Nanobody recognition of an archaeal OB domain

The surface covered by this nanobody belonged to an OB domain-containing protein from Archaea and was built mainly of beta strands. It offered a patch of leucine, valine, alanine, cysteine and glycine, along with charged arginine and glutamate side chains. All structures and outcomes described here came from computed models of the complex, and none was measured.

Target sequence: MQNKHTRDQPKDERTKSILSDMKNHTNEKSDNNARQKVTDLLPNEVIHRVELVVLRRYPRRLVNSANYTGSLAAACGRDETGLVGIVLWGEQVNRVKAGDVIRIENGWCRSRDGEIIVSTGRNGSLMILDR

Starting nanobody: EVQLLESGGGEVQPGGSLRLSCAASGFTVSQNFMSWYRQAPGKQREWVSTIILTLFIEYAESVKGRFTISRDNAKNTLYLQMSSLRAEDTAVYYCAKTDFIVPRSGLRTEIYWGQGTLVTVKP

Folding the sequences together gives this model.
Amino acid sequence: MQNKHTRDQPKDERTKSILSDMKNHTNEKSDNNARQKVTDLLPNEVIHRVELVVLRRYPRRLVNSANYTGSLAAACGRDETGLVGIVLWGEQVNRVKAGDVIRIENGWCRSRDGEIIVSTGRNGSLMILDR
Amino acid sequence: EVQLLESGGGEVQPGGSLRLSCAASGFTVSQNFMSWYRQAPGKQREWVSTIILTLFIEYAESVKGRFTISRDNAKNTLYLQMSSLRAEDTAVYYCAKTDFIVPRSGLRTEIYWGQGTLVTVKP
């Protein structure tokens, strides 16, 4: 079983199992695009692959700006290493719910007030791995 | 062991201010959903405010603009700055840590409570 490294681990066996499976998958290192952990993410960098449990999903907002027109929603998620803010765009707002395990590939990491926020960015993808 | 110890309550005149503190141990405040709740005599406990990763700060409508939730990561302490206090703010205030439990059928929560601190706003 993978090492637990956060002090505030969830008590629910399903959540522990999901987080443990994420750690085991990373340790099996089988390709060049290994899963990044929340603590490894750096602002203003591409996210190659991150996997998160969505803990809270906030209400949709409609946005009309120079760079984006459509739905947007914030969310909070985590992996075994920490919490992270998530931005959901367009159809992702409809698909992603609290409790989902999601994967973001080729996404984007930003920082706000010293805390990181992840999203698919312009070219990334989001997949729901477990509901 | 999870422990939450509230302090800072007391008696105050209408329009006054108080700062509540919640010293936490057994977990890291900045890595958790932290909230304040309150319970007036004869009423159910009601939600007041939540802070999640400074990015997500939420307030009950009845306290917006008057109360400010914050934390000090170095002291592992949650705060509630209350101002413009009114008689209806009289209550025992509780610090709370929300755990998220993801059973196979959906997301659930479990809340750990402190012992509470009494705030009395005099007539």

Residues are numbered sequentially along each chain, not by an antibody scheme. At the start, binder residues 52 to 56 in CDR2 lay against the strands, while F33 in CDR1 and F100 and L107 in CDR3 gathered around target L55. Binder E58 and R71 formed salt bridges with target R56 and E115, respectively. Each design mutated the current lead, initially this nanobody, and was compared with it.

The first design changed Q to F at position 31 in CDR1, where the glutamine grazed target G82 and L83. It ranked worse. No reliable binding arrangement emerged, perhaps because a rigid ring fitted less readily than a flexible polar chain.

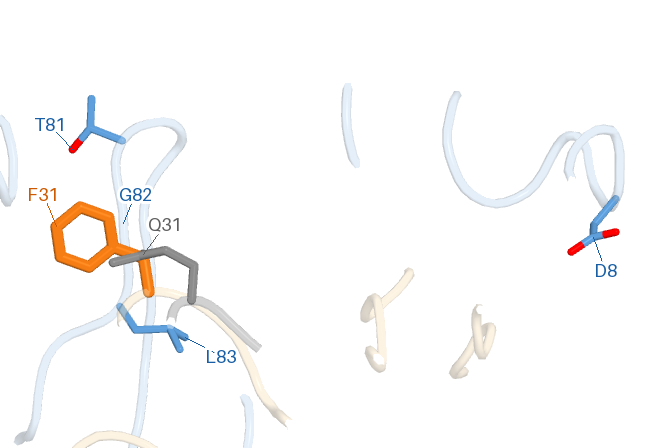
Q to F at position 31, with the old side chain gray, the new one orange and target D8, T81, G82 and L83 blue. Throughout, dashed lines are the polar contacts of just the one model drawn; the text counts only contacts that most of the models share.

In CDR2, L to F at position 53 replaced a leucine resting on target L83, V84 and E115. The design ranked worse and could not be placed with confidence. The ring may have been too bulky for the site.

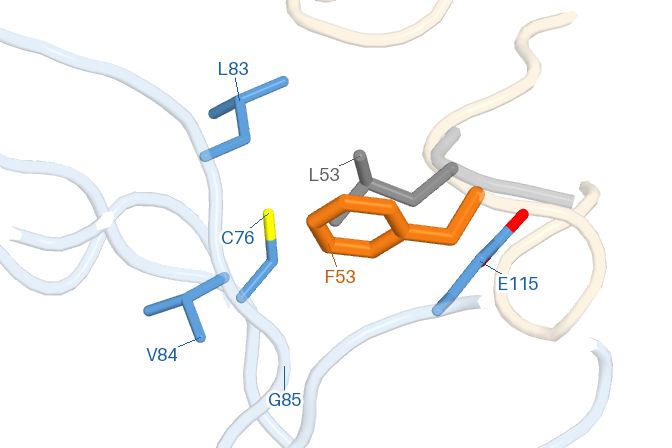
L to F at position 53, with target L83, V84 and E115.

F to M at position 100 exchanged a CDR3 ring that lay against target L55. The ranking was essentially unchanged, so the current lead stayed. Methionine touched target L55 and T15, while the binder shifted and lost contacts with target D12, R14 and Y58. A flexible nonpolar chain could apparently stand in for the ring.

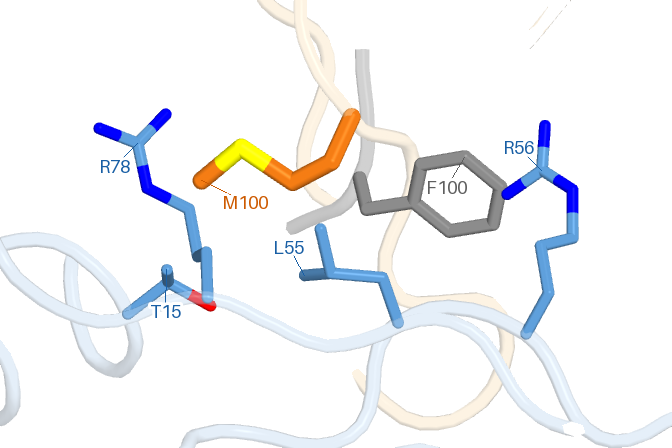
F to M at position 100, with target T15, L55 and R56.

T to S at position 54 altered a CDR2 residue that leaned on target E115 and hydrogen-bonded to it through both backbone and side chain. This design ranked better and became the current lead. Serine kept all these interactions, while a shift separated binder I52 from target R56 and broke a backbone hydrogen bond from binder V102 to target T15. Shedding the methyl group may have eased the fit, though the contacts offered no clear explanation.

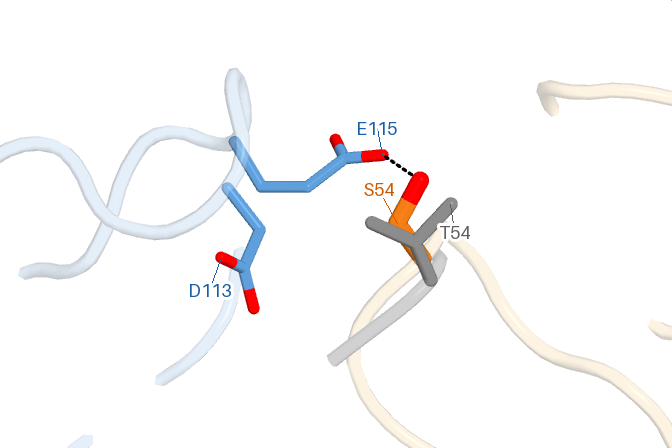
T to S at position 54, with target D113 and E115.

With S54 carried forward, F to Y at position 100 added a hydroxyl to the ring touching target L55. The result ranked far worse. Tyrosine kept that contact and hydrogen-bonded to target R56, but the binder moved, losing the packing of its S54 against target E115 and of its F56 against target A75 and C76. The new bond seemingly came at the expense of the CDR2 fit.

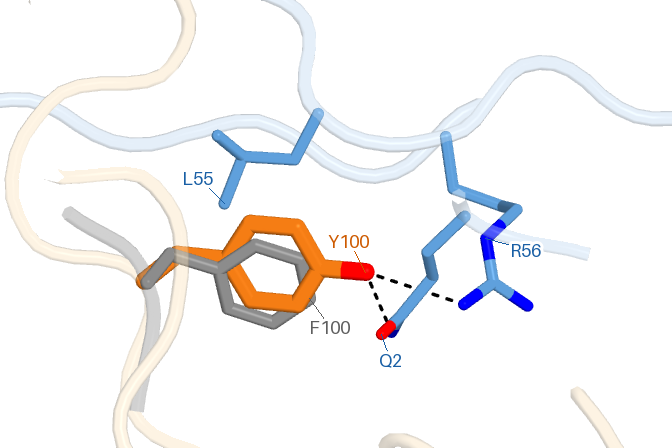
F to Y at position 100, with target L55 and R56 and the old binder overlaid on the new pose.

L to F at position 53 was then repeated alongside S54, again replacing the leucine on target L83, V84 and E115. It ranked far worse, with no dependable model of the complex. A smaller neighbor evidently had not made room for the ring.

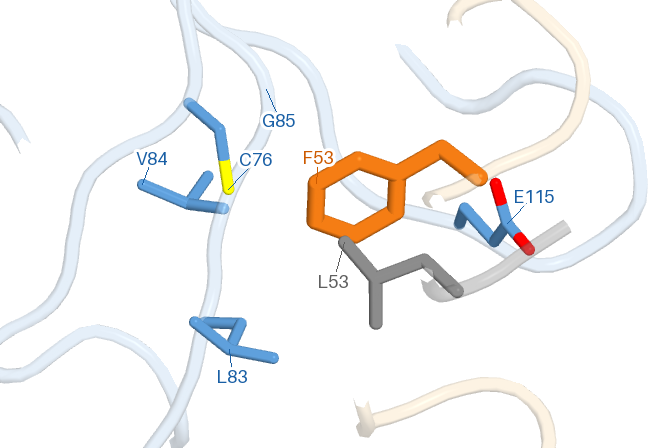
L to F at position 53, with target C76, L83, V84 and E115.

L to D at position 53 put a carboxylate in place of the same leucine. This design ranked far worse, and its placement was uncertain. Aspartate would supply little nonpolar surface to target L83 and V84 and could repel target E115.

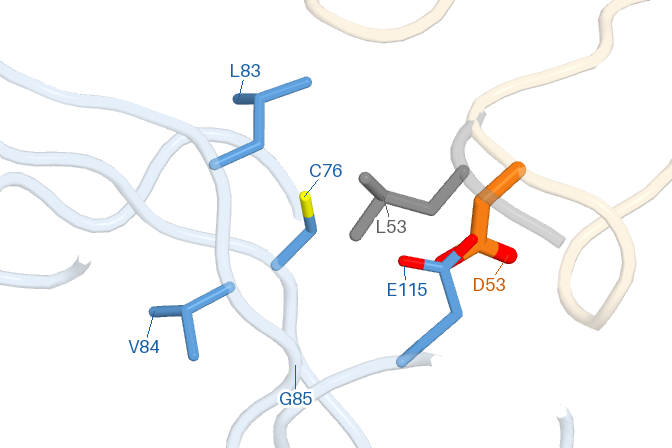
L to D at position 53, overlaid on the earlier pose, with target L83, V84 and E115.

One design paired F to H at position 100 with I to N at position 101. The phenylalanine had touched target L55, whereas the isoleucine had no consistent partner. The pair ranked worse. In a shifted complex, both new residues brushed target R78, H100 also grazed target D12, and binder S54 and L55 no longer packed against target E115. Lost nonpolar contact was a plausible cause, but neither mutation was tested alone.

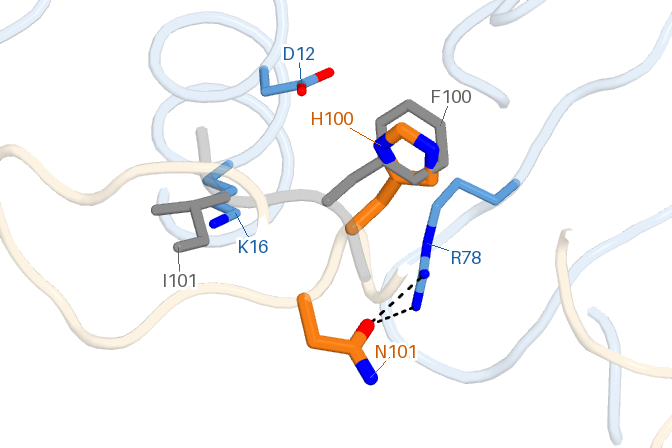
F to H at position 100 and I to N at position 101, with target D12 and R78 and the old binder overlaid on the new pose.

L to H at position 53 came together with L to I at position 107. The former leucine had met target L83, V84 and E115, and the latter target L55 and G99. The combination ranked far worse and gave no trustworthy structure. Either the polar ring or the altered branching could have disturbed the packing.

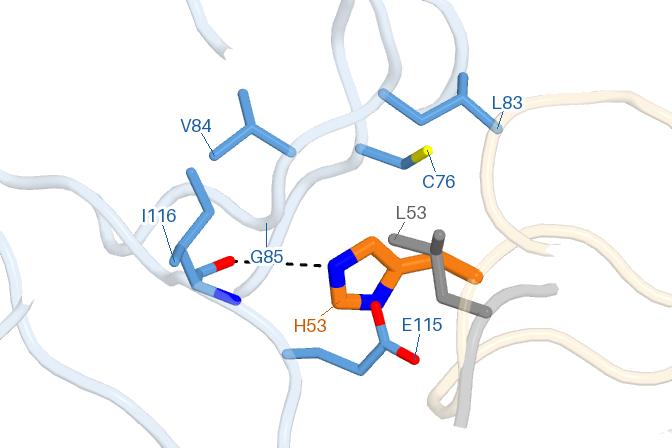
L to H at position 53, with target L83, V84 and E115.

L to N at position 107 substituted an amide for the CDR3 leucine on target L55 and G99. It ranked far worse. Asparagine met target Q9 instead, and the displaced binder lost packing between its F33 and target R56, and between its S54 and L55 and target E115. The leucine had probably helped anchor CDR3.

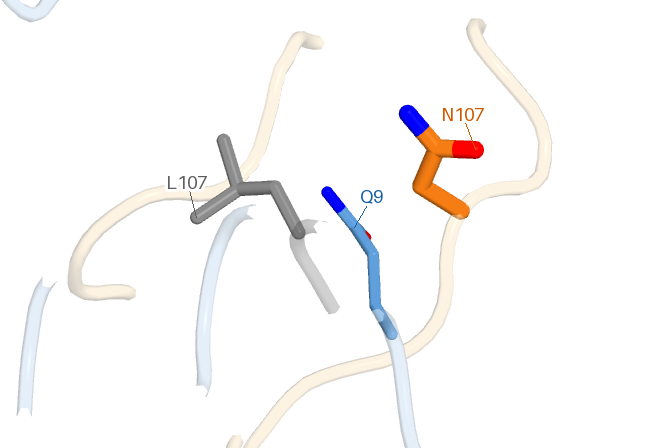
L to N at position 107, with target Q9 and the old binder overlaid on the new pose.

L to D at position 107 replaced that same leucine with a charged residue, and the design ranked far worse. Aspartate lay against target P10, and a shift again cost binder S54 and L55 their packing with target E115. Both polar replacements had left target L55, suggesting a need for a hydrophobic partner there.

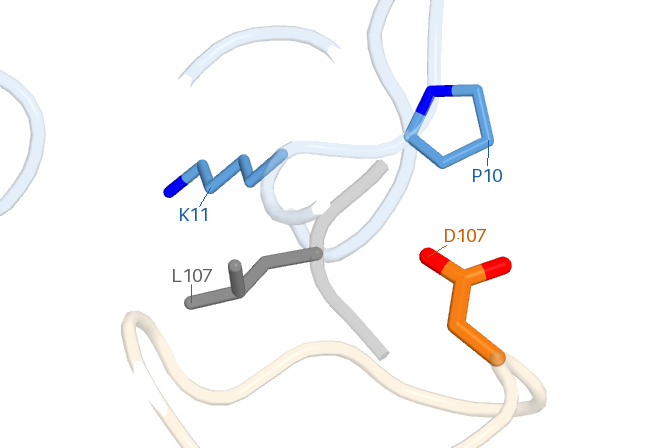
L to D at position 107, with target P10 and K11 and the old binder overlaid on the new pose.

S to V at position 54 was combined with I to V at position 101. The serine had hydrogen-bonded to target E115, while the isoleucine made no lasting contact. This design ranked far worse and yielded no convincing complex. Valine's lack of a hydroxyl at position 54 was a likely reason, although the two effects were not separated.

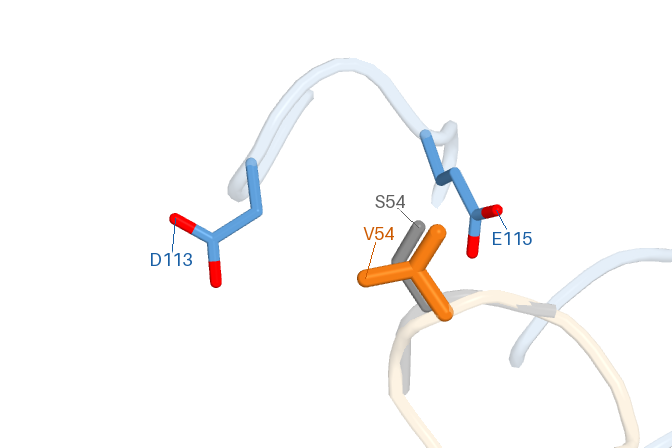
S to V at position 54, with target D113 and E115.

N to D at position 32 changed a CDR1 residue that only skimmed target L83. The outcome was a far worse ranking, with the binder's position unresolved. So faint a contact did not explain this, though the added charge might have unsettled the loop.

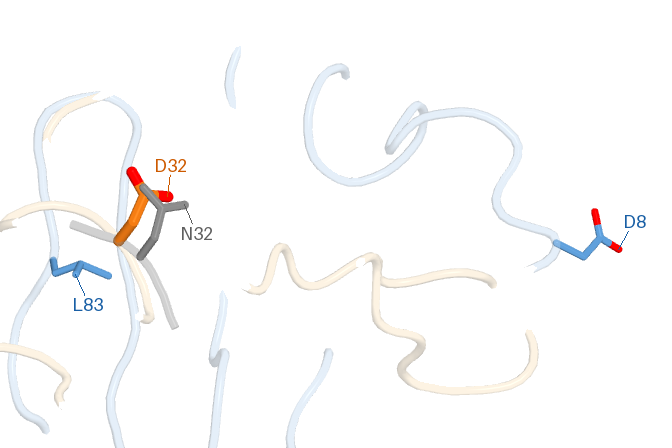
N to D at position 32, with target D8 and L83.

L to I at position 53 moved the branch point of the side chain lying on target L83, V84 and E115. The design ranked far worse and had no well-defined binding mode. Since the two residues match in size and are both hydrophobic, shape appeared to matter here.

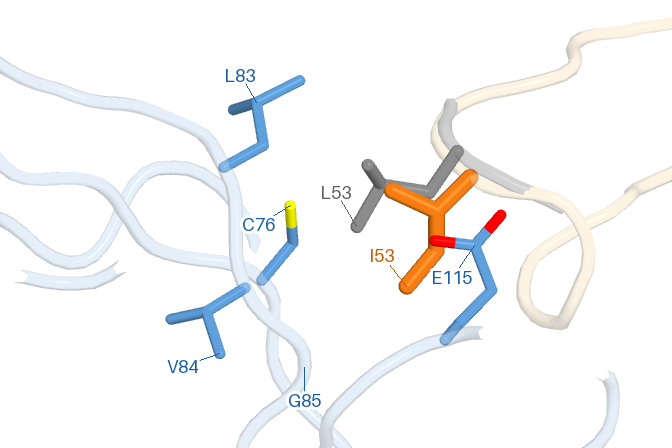
L to I at position 53, with target L83, V84 and E115.

L to P at position 55 replaced a CDR2 leucine in contact with target E115 and I117. It ranked far worse, and the complex could not be modelled reliably. Proline shortens the side chain's reach and constrains the backbone, which may have distorted the loop.

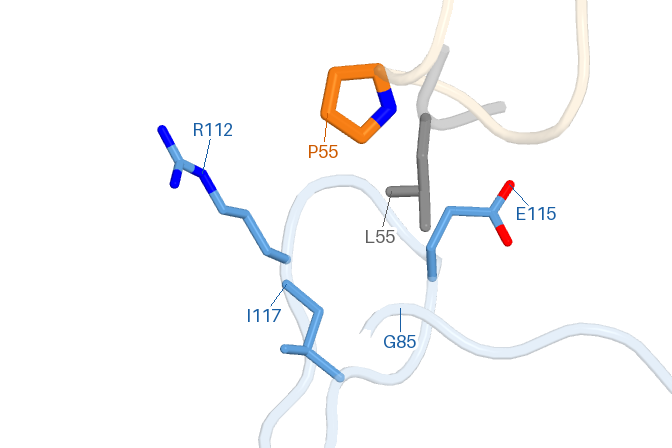
L to P at position 55, with target R112, E115 and I117.

L to F at position 55 was joined by P to A at position 103. The leucine had rested on target E115 and I117, and the CDR3 proline had no persistent contact in the current lead. The design ranked better, and both mutations were carried forward. As the binder shifted, phenylalanine kept the leucine's partners and added target G85, while alanine found no regular partner. A flat ring can lie close over glycine, but a more flexible CDR3 might also have helped, so neither mutation could take sole credit.

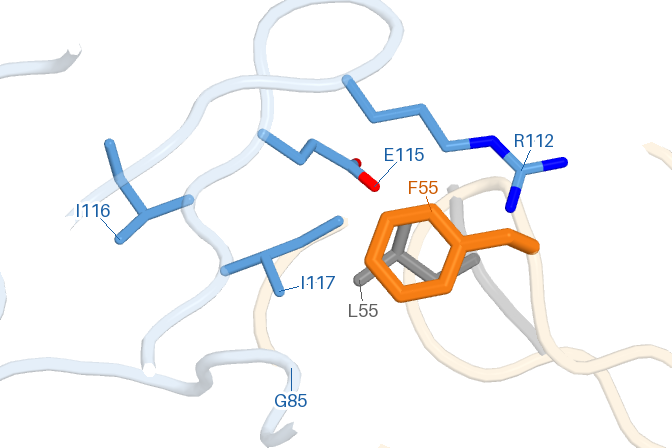
L to F at position 55, with target G85, E115 and I117.

I to V at position 52 shortened a CDR2 side chain that touched target C76. This design ranked better and became the current lead. Valine kept that contact, and a shift brought binder F56 onto target G85. The binder also gave up packing by F33 against target L83 and by V102 against target I18, as well as the hydrogen bond from its E58 to target Y58. The smaller residue may have let CDR2 settle more snugly.

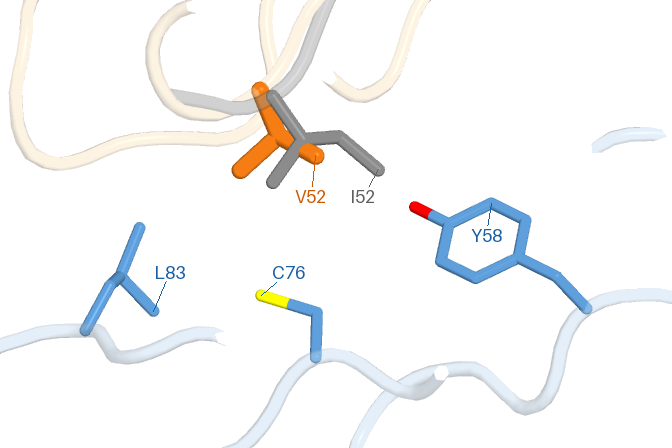
I to V at position 52, with target Y58, C76 and L83 and the old binder overlaid on the new pose.

That design was the best overall, ranking far better than the start, and its interface was predicted with confidence. It carried I to V at position 52, T to S at position 54, L to F at position 55 and P to A at position 103.

Final nanobody: EVQLLESGGGEVQPGGSLRLSCAASGFTVSQNFMSWYRQAPGKQREWVSTIVLSFFIEYAESVKGRFTISRDNAKNTLYLQMSSLRAEDTAVYYCAKTDFIVARSGLRTEIYWGQGTLVTVKP

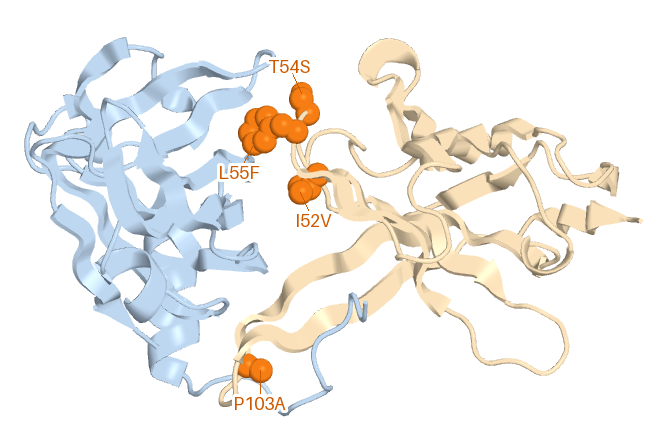
The whole final complex, with the target pale blue, the binder pale orange and the side chains that differ from the start as orange spheres.

The predictions favored a closely fitted, largely nonpolar CDR2. They placed a compact valine at position 52 on target C76, and leucine at position 53 on target L83, V84 and E115. Position 54 suited a small hydroxyl-bearing residue, with serine hydrogen-bonding to target E115 and the backbone of target D113. Binder F55 covered target G85, R112, E115 and I117, while binder F56 spanned target Y58, A74 to C76 and G85. Binder F33, F56 and the salt-bridging E58 and R71 remained in the interface but were never varied.

Around target L55, the models preferred hydrophobic CDR3 partners: phenylalanine or methionine at position 100 and leucine at position 107. They disfavored polar groups at those positions, every tested replacement of binder L53, proline at position 55, phenylalanine at position 31 and aspartate at position 32. Stronger predicted binding went with modest adjustments that preserved the nonpolar packing and the hold on target E115.